# Reshaping a nanobody against an acyl carrier protein

The surface this nanobody covers is a patch of helix and loop on an acyl carrier protein from Micromonosporaceae. Leucines, valines and a methionine make much of it greasy, with a serine, a glutamate and exposed backbone offering hydrogen bonds.

Target: MSTDLQTMVRDRIAQVLTDVTPAELDMSADLADQYGLTSLNKVLLVMSVCDESGVDVAHFTEQDVAAVRSGDDLVTALTAHQGAVA

Starting nanobody: QVQLQESGGGLVQPGGSLRLSCAASGTLGDIRLLGWYRQAPGKERELVASIWSSGTGNYAESVEGRFTISRDNVKNTLYLQMNSLKPEDTAMYYCRDLTGTSWGQGTQVTVSS

Structure prediction before any mutation:
Amino acid sequence: MSTDLQTMVRDRIAQVLTDVTPAELDMSADLADQYGLTSLNKVLLVMSVCDESGVDVAHFTEQDVAAVRSGDDLVTALTAHQGAVA
Amino acid sequence: QVQLQESGGGLVQPGGSLRLSCAASGTLGDIRLLGWYRQAPGKERELVASIWSSGTGNYAESVEGRFTISRDNVKNTLYLQMNSLKPEDTAMYYCRDLTGTSWGQGTQVTVSS
């Protein structure tokens, strides 16, 4: 996958979490459990990464957002929706 | 396209309640994800609540337990019930289709003794 996408997602997560730098962020960790990501902040995170990557946030369902638990999950979800754009 | 228009703001004392309304010109049920933002003077807009078409609501920690987002597809209206209001809740409040890009004019909420 593109390192630019992973870097962007890392940066956006760190912005939402406030108490971790991008370099410190564990992209495989559960964001709610490890970093206290709230359900609303997960919605904001998804919107932010969609805006930056050009993915239409309307493609994300409630189930898609619920399935995102880690930074790696979010990168995977963005990639899947980029490939679904016709 | 569904157009959204906010109303119900006003001046209220701390501890008071207001219910904001967001009237839709089209079919509200077609919008998968709706939300309320607020913007205090000198601050950026912040999302305070969102609601999925399923009815699942999500809230900022600062308002959880005090605010309730709801949608009524029959009346074609999104609501934000605000209880136990505090001076820090003072802001312009906006409803929005979170999958869209446009902003309305908002409705002012002022909490002041």

All structures and binding effects here are computed, and only experiments could confirm them. Every swap is in the binder, and residues are numbered sequentially along each chain rather than by an antibody scheme.

## Mutant 1

We begin with threonine 99 to phenylalanine, in the CDR3 loop, where the threonine rests against the target's Val57 and Ala58. Predicted binding stays about level, so the starting design remains in place. The ring touches only Val57, and its extra bulk seems to buy little here.

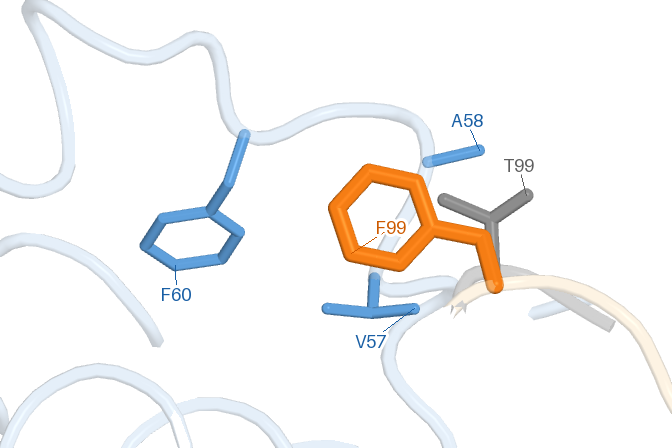
Threonine 99 to phenylalanine near the target's Val57, Ala58 and Phe60, with the old side chain gray, the new one orange and target residues blue. Each close-up shows one of several predicted models, with close polar atoms joined by dashes; a bond that most other predictions lack is treated as absent in the text.

## Mutant 2

This mutant combines arginine 32 to leucine, serine 54 to arginine, asparagine 58 to glutamine and threonine 99 to phenylalanine. The binder's Arg32, Ser54 and Asn58 hydrogen-bond to the target's Ala58 and Phe60 backbone, Glu62 and Ser39, respectively.

The swaps probably leave the binder holding far less tightly than the starting design. No reliable binding position emerges, perhaps because so many hydrogen bonds are disturbed together.

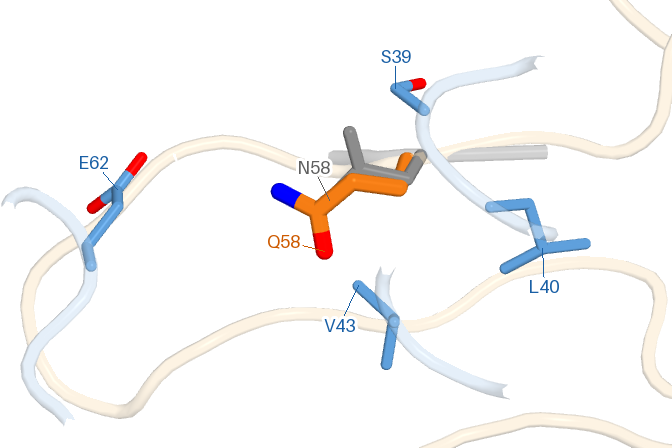
Asparagine 58 to glutamine beside the target's Ser39, Leu40, Val43 and Glu62.

## Mutant 3

Next come asparagine 58 to leucine, threonine 99 to phenylalanine and threonine 101 to serine. Asn58, in CDR2, bonds to the target's Ser39 and leans on Leu40. Thr99 meets Val57 and Ala58, while Thr101 has no lasting contact.

Following these swaps, the target should be bound better, making this the best design so far. Leu58 loses the hydrogen bond but still lies against Ser39 and Leu40. Phe99 touches Val57 and Ala58, and the binder's Leu33 now reaches the target's Val43. A greasier fit may explain the gain, though no swap can claim it alone.

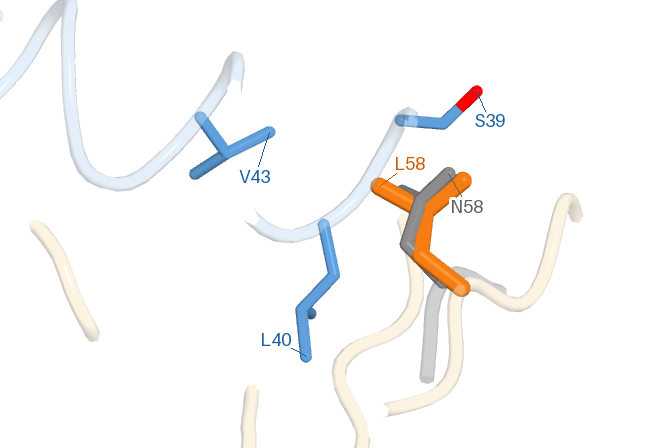
Asparagine 58 to leucine beside the target's Ser39, Leu40 and Val43.

## Mutant 4

Here we have arginine 32 to glutamine, glycine 57 to alanine, leucine 58 to aspartate and phenylalanine 99 to serine. Arg32 bonds to the target's backbone, Leu58 and Phe99 supply nonpolar packing, and Gly57 makes no regular contact.

The predicted outcome is a loss of affinity. Gln32 keeps the bond to Phe60 but not Ala58, and Ser99 only grazes Val57 and Ala58. Asp58 stays in contact, placing a charge beside the target's oily Leu40. Any of these could contribute.

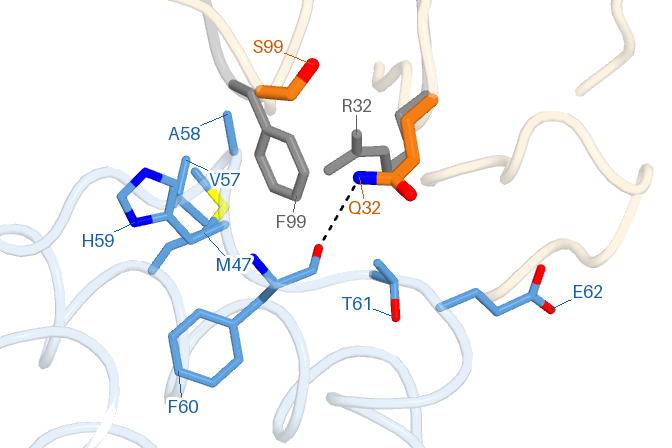
Arginine 32 to glutamine and phenylalanine 99 to serine, with the target's Met47 and Val57 through Glu62.

## Mutant 5

Serine 54 to arginine replaces a small CDR2 residue that hydrogen-bonds to the target's Glu62. Modelled binding drops sharply. Despite its opposite charge, the arginine hardly meets Glu62, and the binder's Leu33 loses touch with Val43. The long side chain probably cannot fit where the short hydroxyl works.

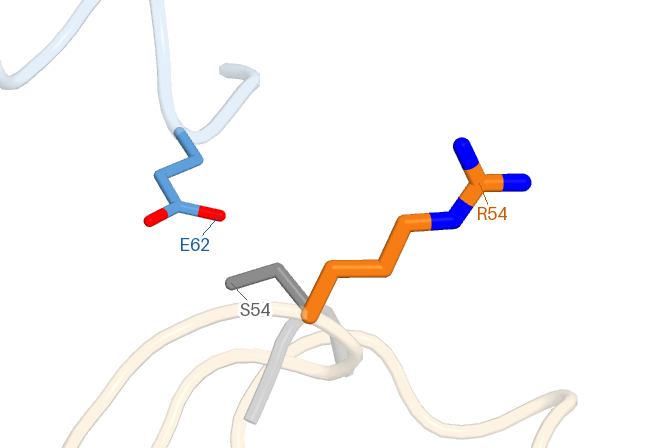
Serine 54 to arginine near the target's Glu62.

## Mutant 6

Arginine 32 to lysine alters the CDR1 residue that bonds to the backbone of the target's Ala58 and Phe60. This probably leaves the binder gripping more tightly, and it becomes the best design so far.

Lysine keeps those bonds, and the binder's Phe99 now also touches the target's Met47. The slimmer charged tip may satisfy the backbone carbonyls while letting CDR3 settle closer.

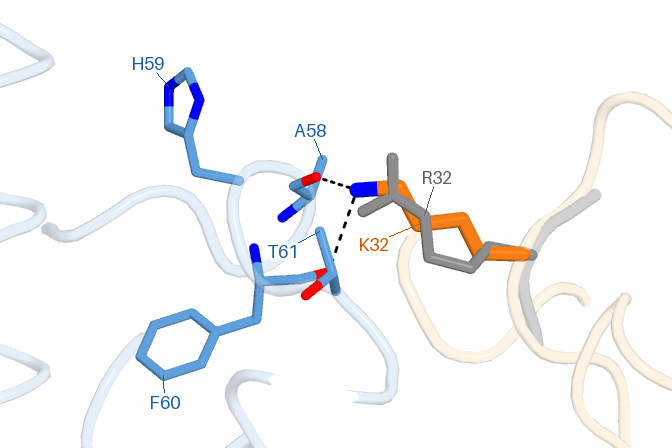
Arginine 32 to lysine beside the target's Ala58, His59, Phe60 and Thr61.

## Mutant 7

CDR2 takes serine 54 to histidine, threonine 56 to tryptophan and leucine 58 to methionine. Ser54 and Thr56 both hydrogen-bond to the target's Glu62, while Leu58 covers Ser39 and Leu40.

After these swaps, the target is expected to be bound far worse than by the best design so far. The model finds no convincing placement. Trading both small hydroxyls for rings plausibly crowds Glu62.

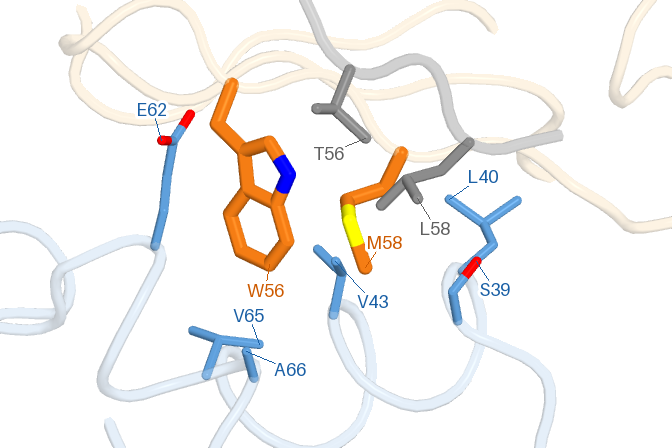
Leucine 58 to methionine and threonine 56 to tryptophan, with the target's Ser39, Leu40, Val43, Glu62, Val65 and Ala66.

## Mutant 8

The swaps are lysine 32 to glutamate, serine 50 to arginine and leucine 98 to tyrosine. Lys32 bonds to the target's backbone, Ser50 brushes its Leu40, and Leu98 sits against its Met47.

The prediction is a large loss of affinity, with no trustworthy complex. Glutamate cannot donate hydrogen bonds to carbonyls, and the two larger residues may not fit, but their effects cannot be separated.

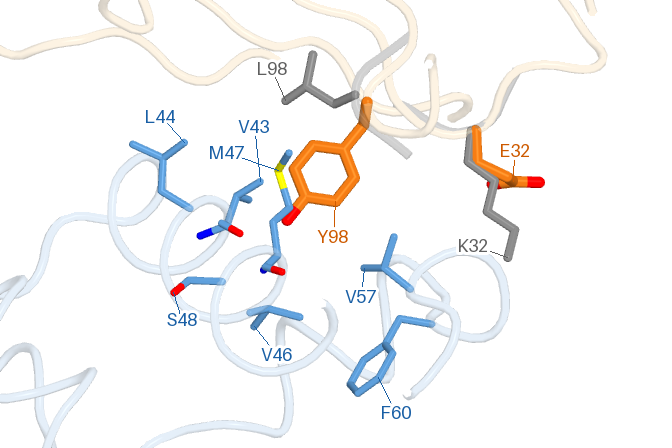
Leucine 98 to tyrosine and lysine 32 to glutamate, laid onto the earlier design's pose near the target's Val43, Met47, Val57 and Phe60.

## Mutant 9

Threonine 56 to arginine changes the other CDR2 residue that hydrogen-bonds to the target's Glu62. Computed binding stays roughly put, and the swap is not kept. Arg56 does form a salt bridge with Glu62. The cost of drawing charges out of water and pinning a flexible side chain may cancel the benefit.

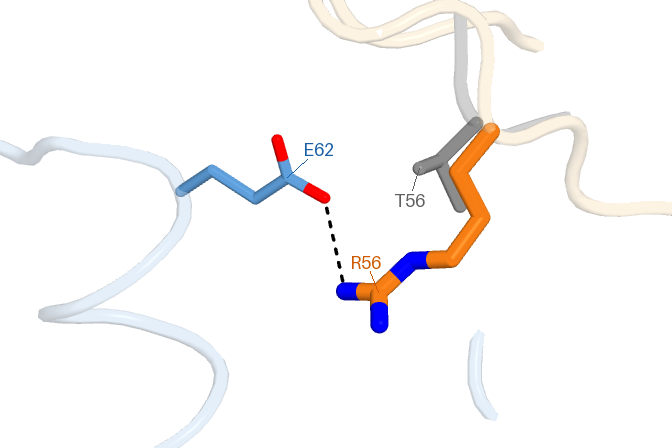
Threonine 56 to arginine beside the target's Glu62.

## Mutant 10

Threonine 56 to arginine returns, now with leucine 28 to isoleucine, aspartate 30 to serine and serine 101 to asparagine. Of the old residues, only Thr56 consistently touches the target, at Glu62.

Together they probably make the binder hold more tightly, and this is now the best design so far. Arg56 again pairs with Glu62, while the other three make no lasting contact. Since the arginine alone changed little, its companions seem to matter, but the contacts do not show how.

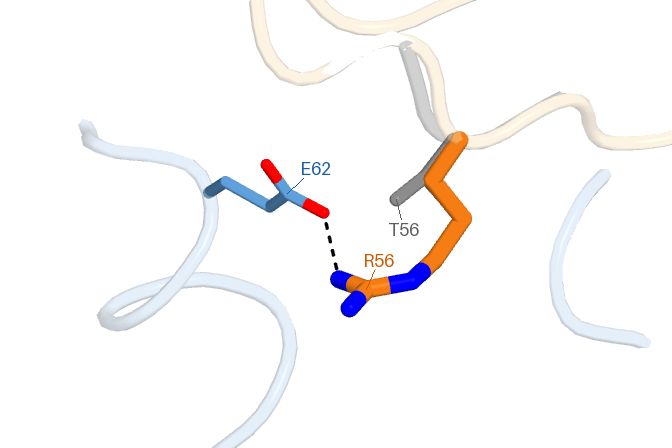
Threonine 56 to arginine with the target's Glu62.

## Mutant 11

Leucine 58 to valine shortens the side chain lying against the target's Ser39 and Leu40. Following this swap, the target should be bound less well than by the best design so far. Valine touches the same residues, so the contacts alone do not explain the drop. Its shorter reach and earlier branch may make a looser fit.

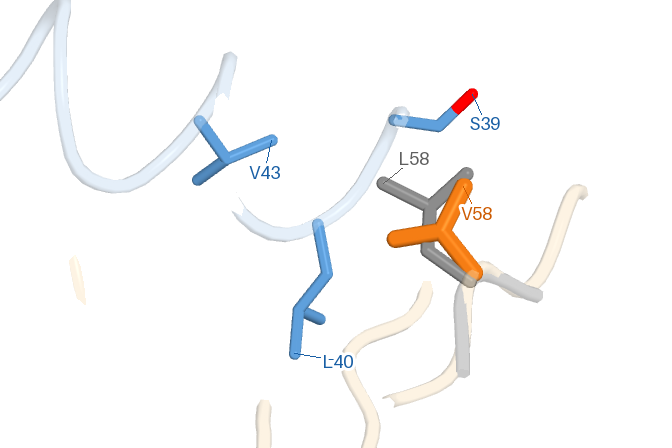
Leucine 58 to valine beside the target's Ser39, Leu40 and Val43.

## Mutant 12

This mutant carries serine 50 to lysine, leucine 58 to glutamine, leucine 98 to arginine and phenylalanine 99 to aspartate. Ser50 skims the target's Leu40, Leu58 covers Ser39 and Leu40, and Leu98 and Phe99 share Met47, with the ring also on Val57 and Ala58.

A large loss of affinity is predicted, and the binder finds no dependable position. Charged and polar groups likely make poor partners for this greasy surface.

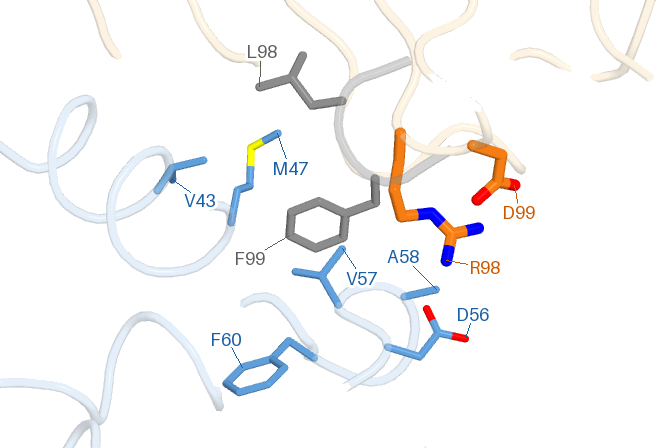
Leucine 98 to arginine and phenylalanine 99 to aspartate, laid onto the earlier design's pose near the target's Val43, Met47, Asp56 and Val57.

## Mutant 13

Now come lysine 32 to leucine, leucine 58 to aspartate and phenylalanine 99 to threonine. The old residues meet the target's backbone, its Ser39 and Leu40, and its Met47, Val57 and Ala58, respectively.

Predicted binding falls steeply. Leu32 touches Ala58 but cannot make the backbone bonds, and Thr99 reaches only Val57. Asp58 gains a hydrogen bond to Ser39 and Arg56 nestles against Glu62, apparently too little to compensate.

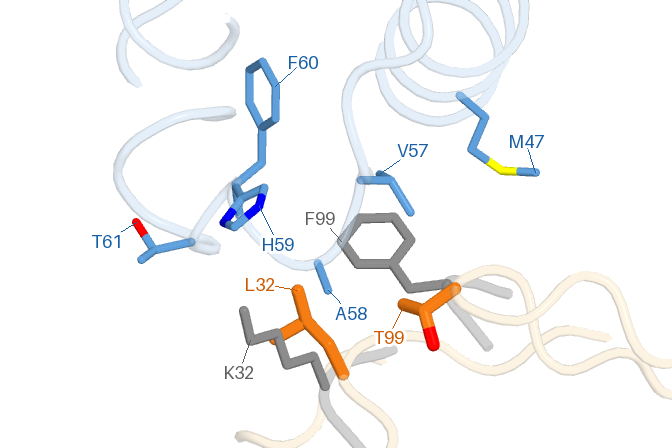
Phenylalanine 99 to threonine and lysine 32 to leucine, with the target's Met47 and Val57 through Thr61.

## Mutant 14

Phenylalanine 99 to methionine puts a flexible chain in place of the ring touching the target's Met47, Val57 and Ala58. The binder probably holds less tightly as a result. Met99 keeps Val57 and Ala58 but misses Met47, suggesting that in this design the broad ring spans the patch better.

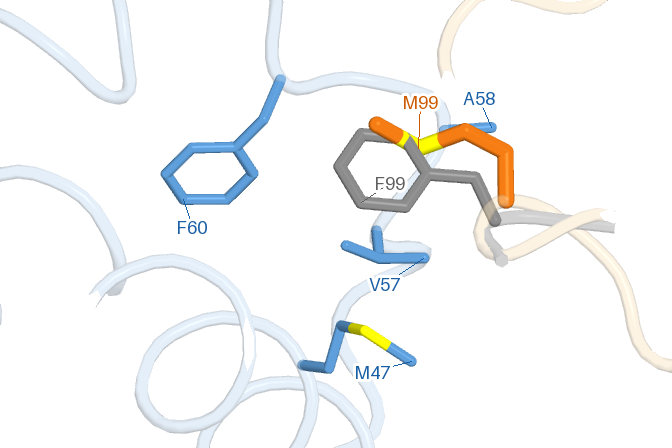
Phenylalanine 99 to methionine among the target's Met47, Val57, Ala58 and Phe60.

## Mutant 15

The swaps are leucine 33 to isoleucine, arginine 56 to phenylalanine, leucine 58 to isoleucine and phenylalanine 99 to tyrosine. In that order, the old residues engage the target's Val43, its Glu62, its Ser39 and Leu40, and the patch around Met47.

With these changes, the target is expected to be bound far worse, and no credible arrangement appears. Phenylalanine cannot form the salt bridge, and the subtler shape changes may add to the damage.

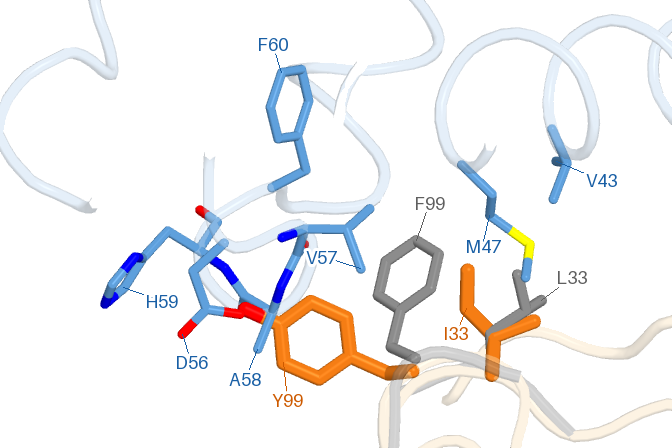
Phenylalanine 99 to tyrosine and leucine 33 to isoleucine, laid onto the earlier design's pose near the target's Val43, Met47, Val57 and Ala58.

## Mutant 16

CDR3 receives arginine 96 to glutamate, leucine 98 to tyrosine and phenylalanine 99 to glycine. All three old residues meet the target's Met47, Arg96 only faintly.

The computed outcome is a heavy loss of affinity, without a well-defined complex. Removing the ring, enlarging its neighbor and reversing a charge could each upset the packing around Met47.

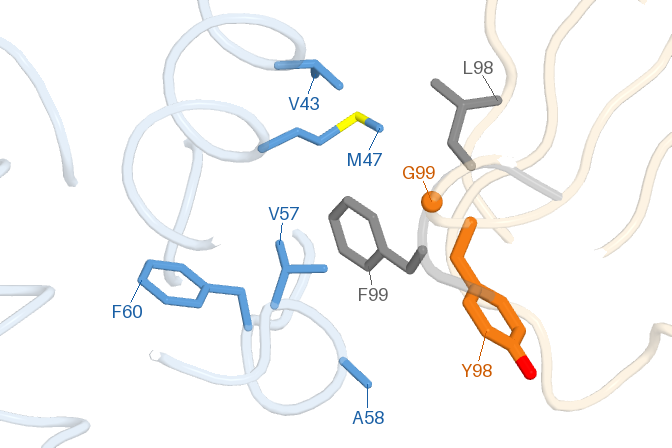
Phenylalanine 99 to glycine and leucine 98 to tyrosine, laid onto the earlier design's pose near the target's Val43, Met47, Val57 and Ala58.

## Mutant 17

Here the swaps are leucine 33 to methionine, tryptophan 52 to tyrosine, leucine 98 to valine and phenylalanine 99 to tyrosine. Leu33 touches the target's Val43, Trp52 covers its Thr61, Glu62 and Val65, and the CDR3 pair meets its Met47.

Modelled binding goes far down, and the placement becomes uncertain. Each swap is fairly conservative, but together they may spoil a close fit.

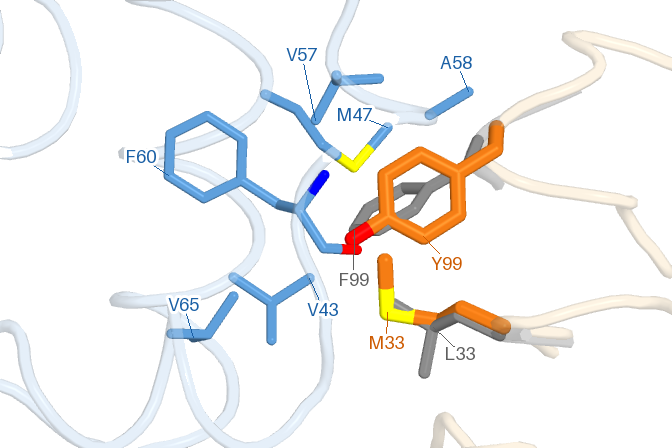
Phenylalanine 99 to tyrosine and leucine 33 to methionine, laid onto the earlier design's pose near the target's Val43, Met47, Val57 and Val65.

## What this target wants

The best design overall is mutant 10, with a confidently modelled interface and far better predicted binding than the start. It carries Ile28, Ser30, Lys32, Arg56, Leu58, Phe99 and Asn101.

Final nanobody: QVQLQESGGGLVQPGGSLRLSCAASGTIGSIKLLGWYRQAPGKERELVASIWSSGRGLYAESVEGRFTISRDNVKNTLYLQMNSLKPEDTAMYYCRDLFGNSWGQGTQVTVSS

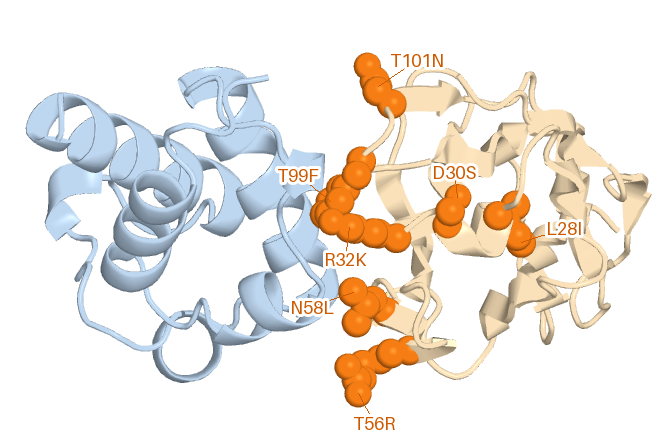
The final complex, with the target pale blue, the binder pale orange and side chains that differ from the start as orange spheres.

The predictions favor well-fitted nonpolar side chains over the target's greasy patch. Binder position 58 prefers leucine to valine against Ser39 and Leu40, and position 99 prefers phenylalanine to methionine across Met47, Val57 and Ala58. The binder's Leu33, Trp52 and Leu98 add packing, as do framework Leu47 on the target's Leu40 and Leu44 and framework Glu61 on its Thr38, though none of these was varied alone.

For polar contacts, the predictions favor lysine at binder position 32, facing the backbone of the target's Ala58 and Phe60. The target's Glu62 is suited by a small serine at 54 and either threonine or arginine at 56. They argue against arginine at 54 and, less directly because those swaps came in groups, against losing the hydrogen-bond donor at 32, crowding Glu62 with rings or putting charges on the greasy patch.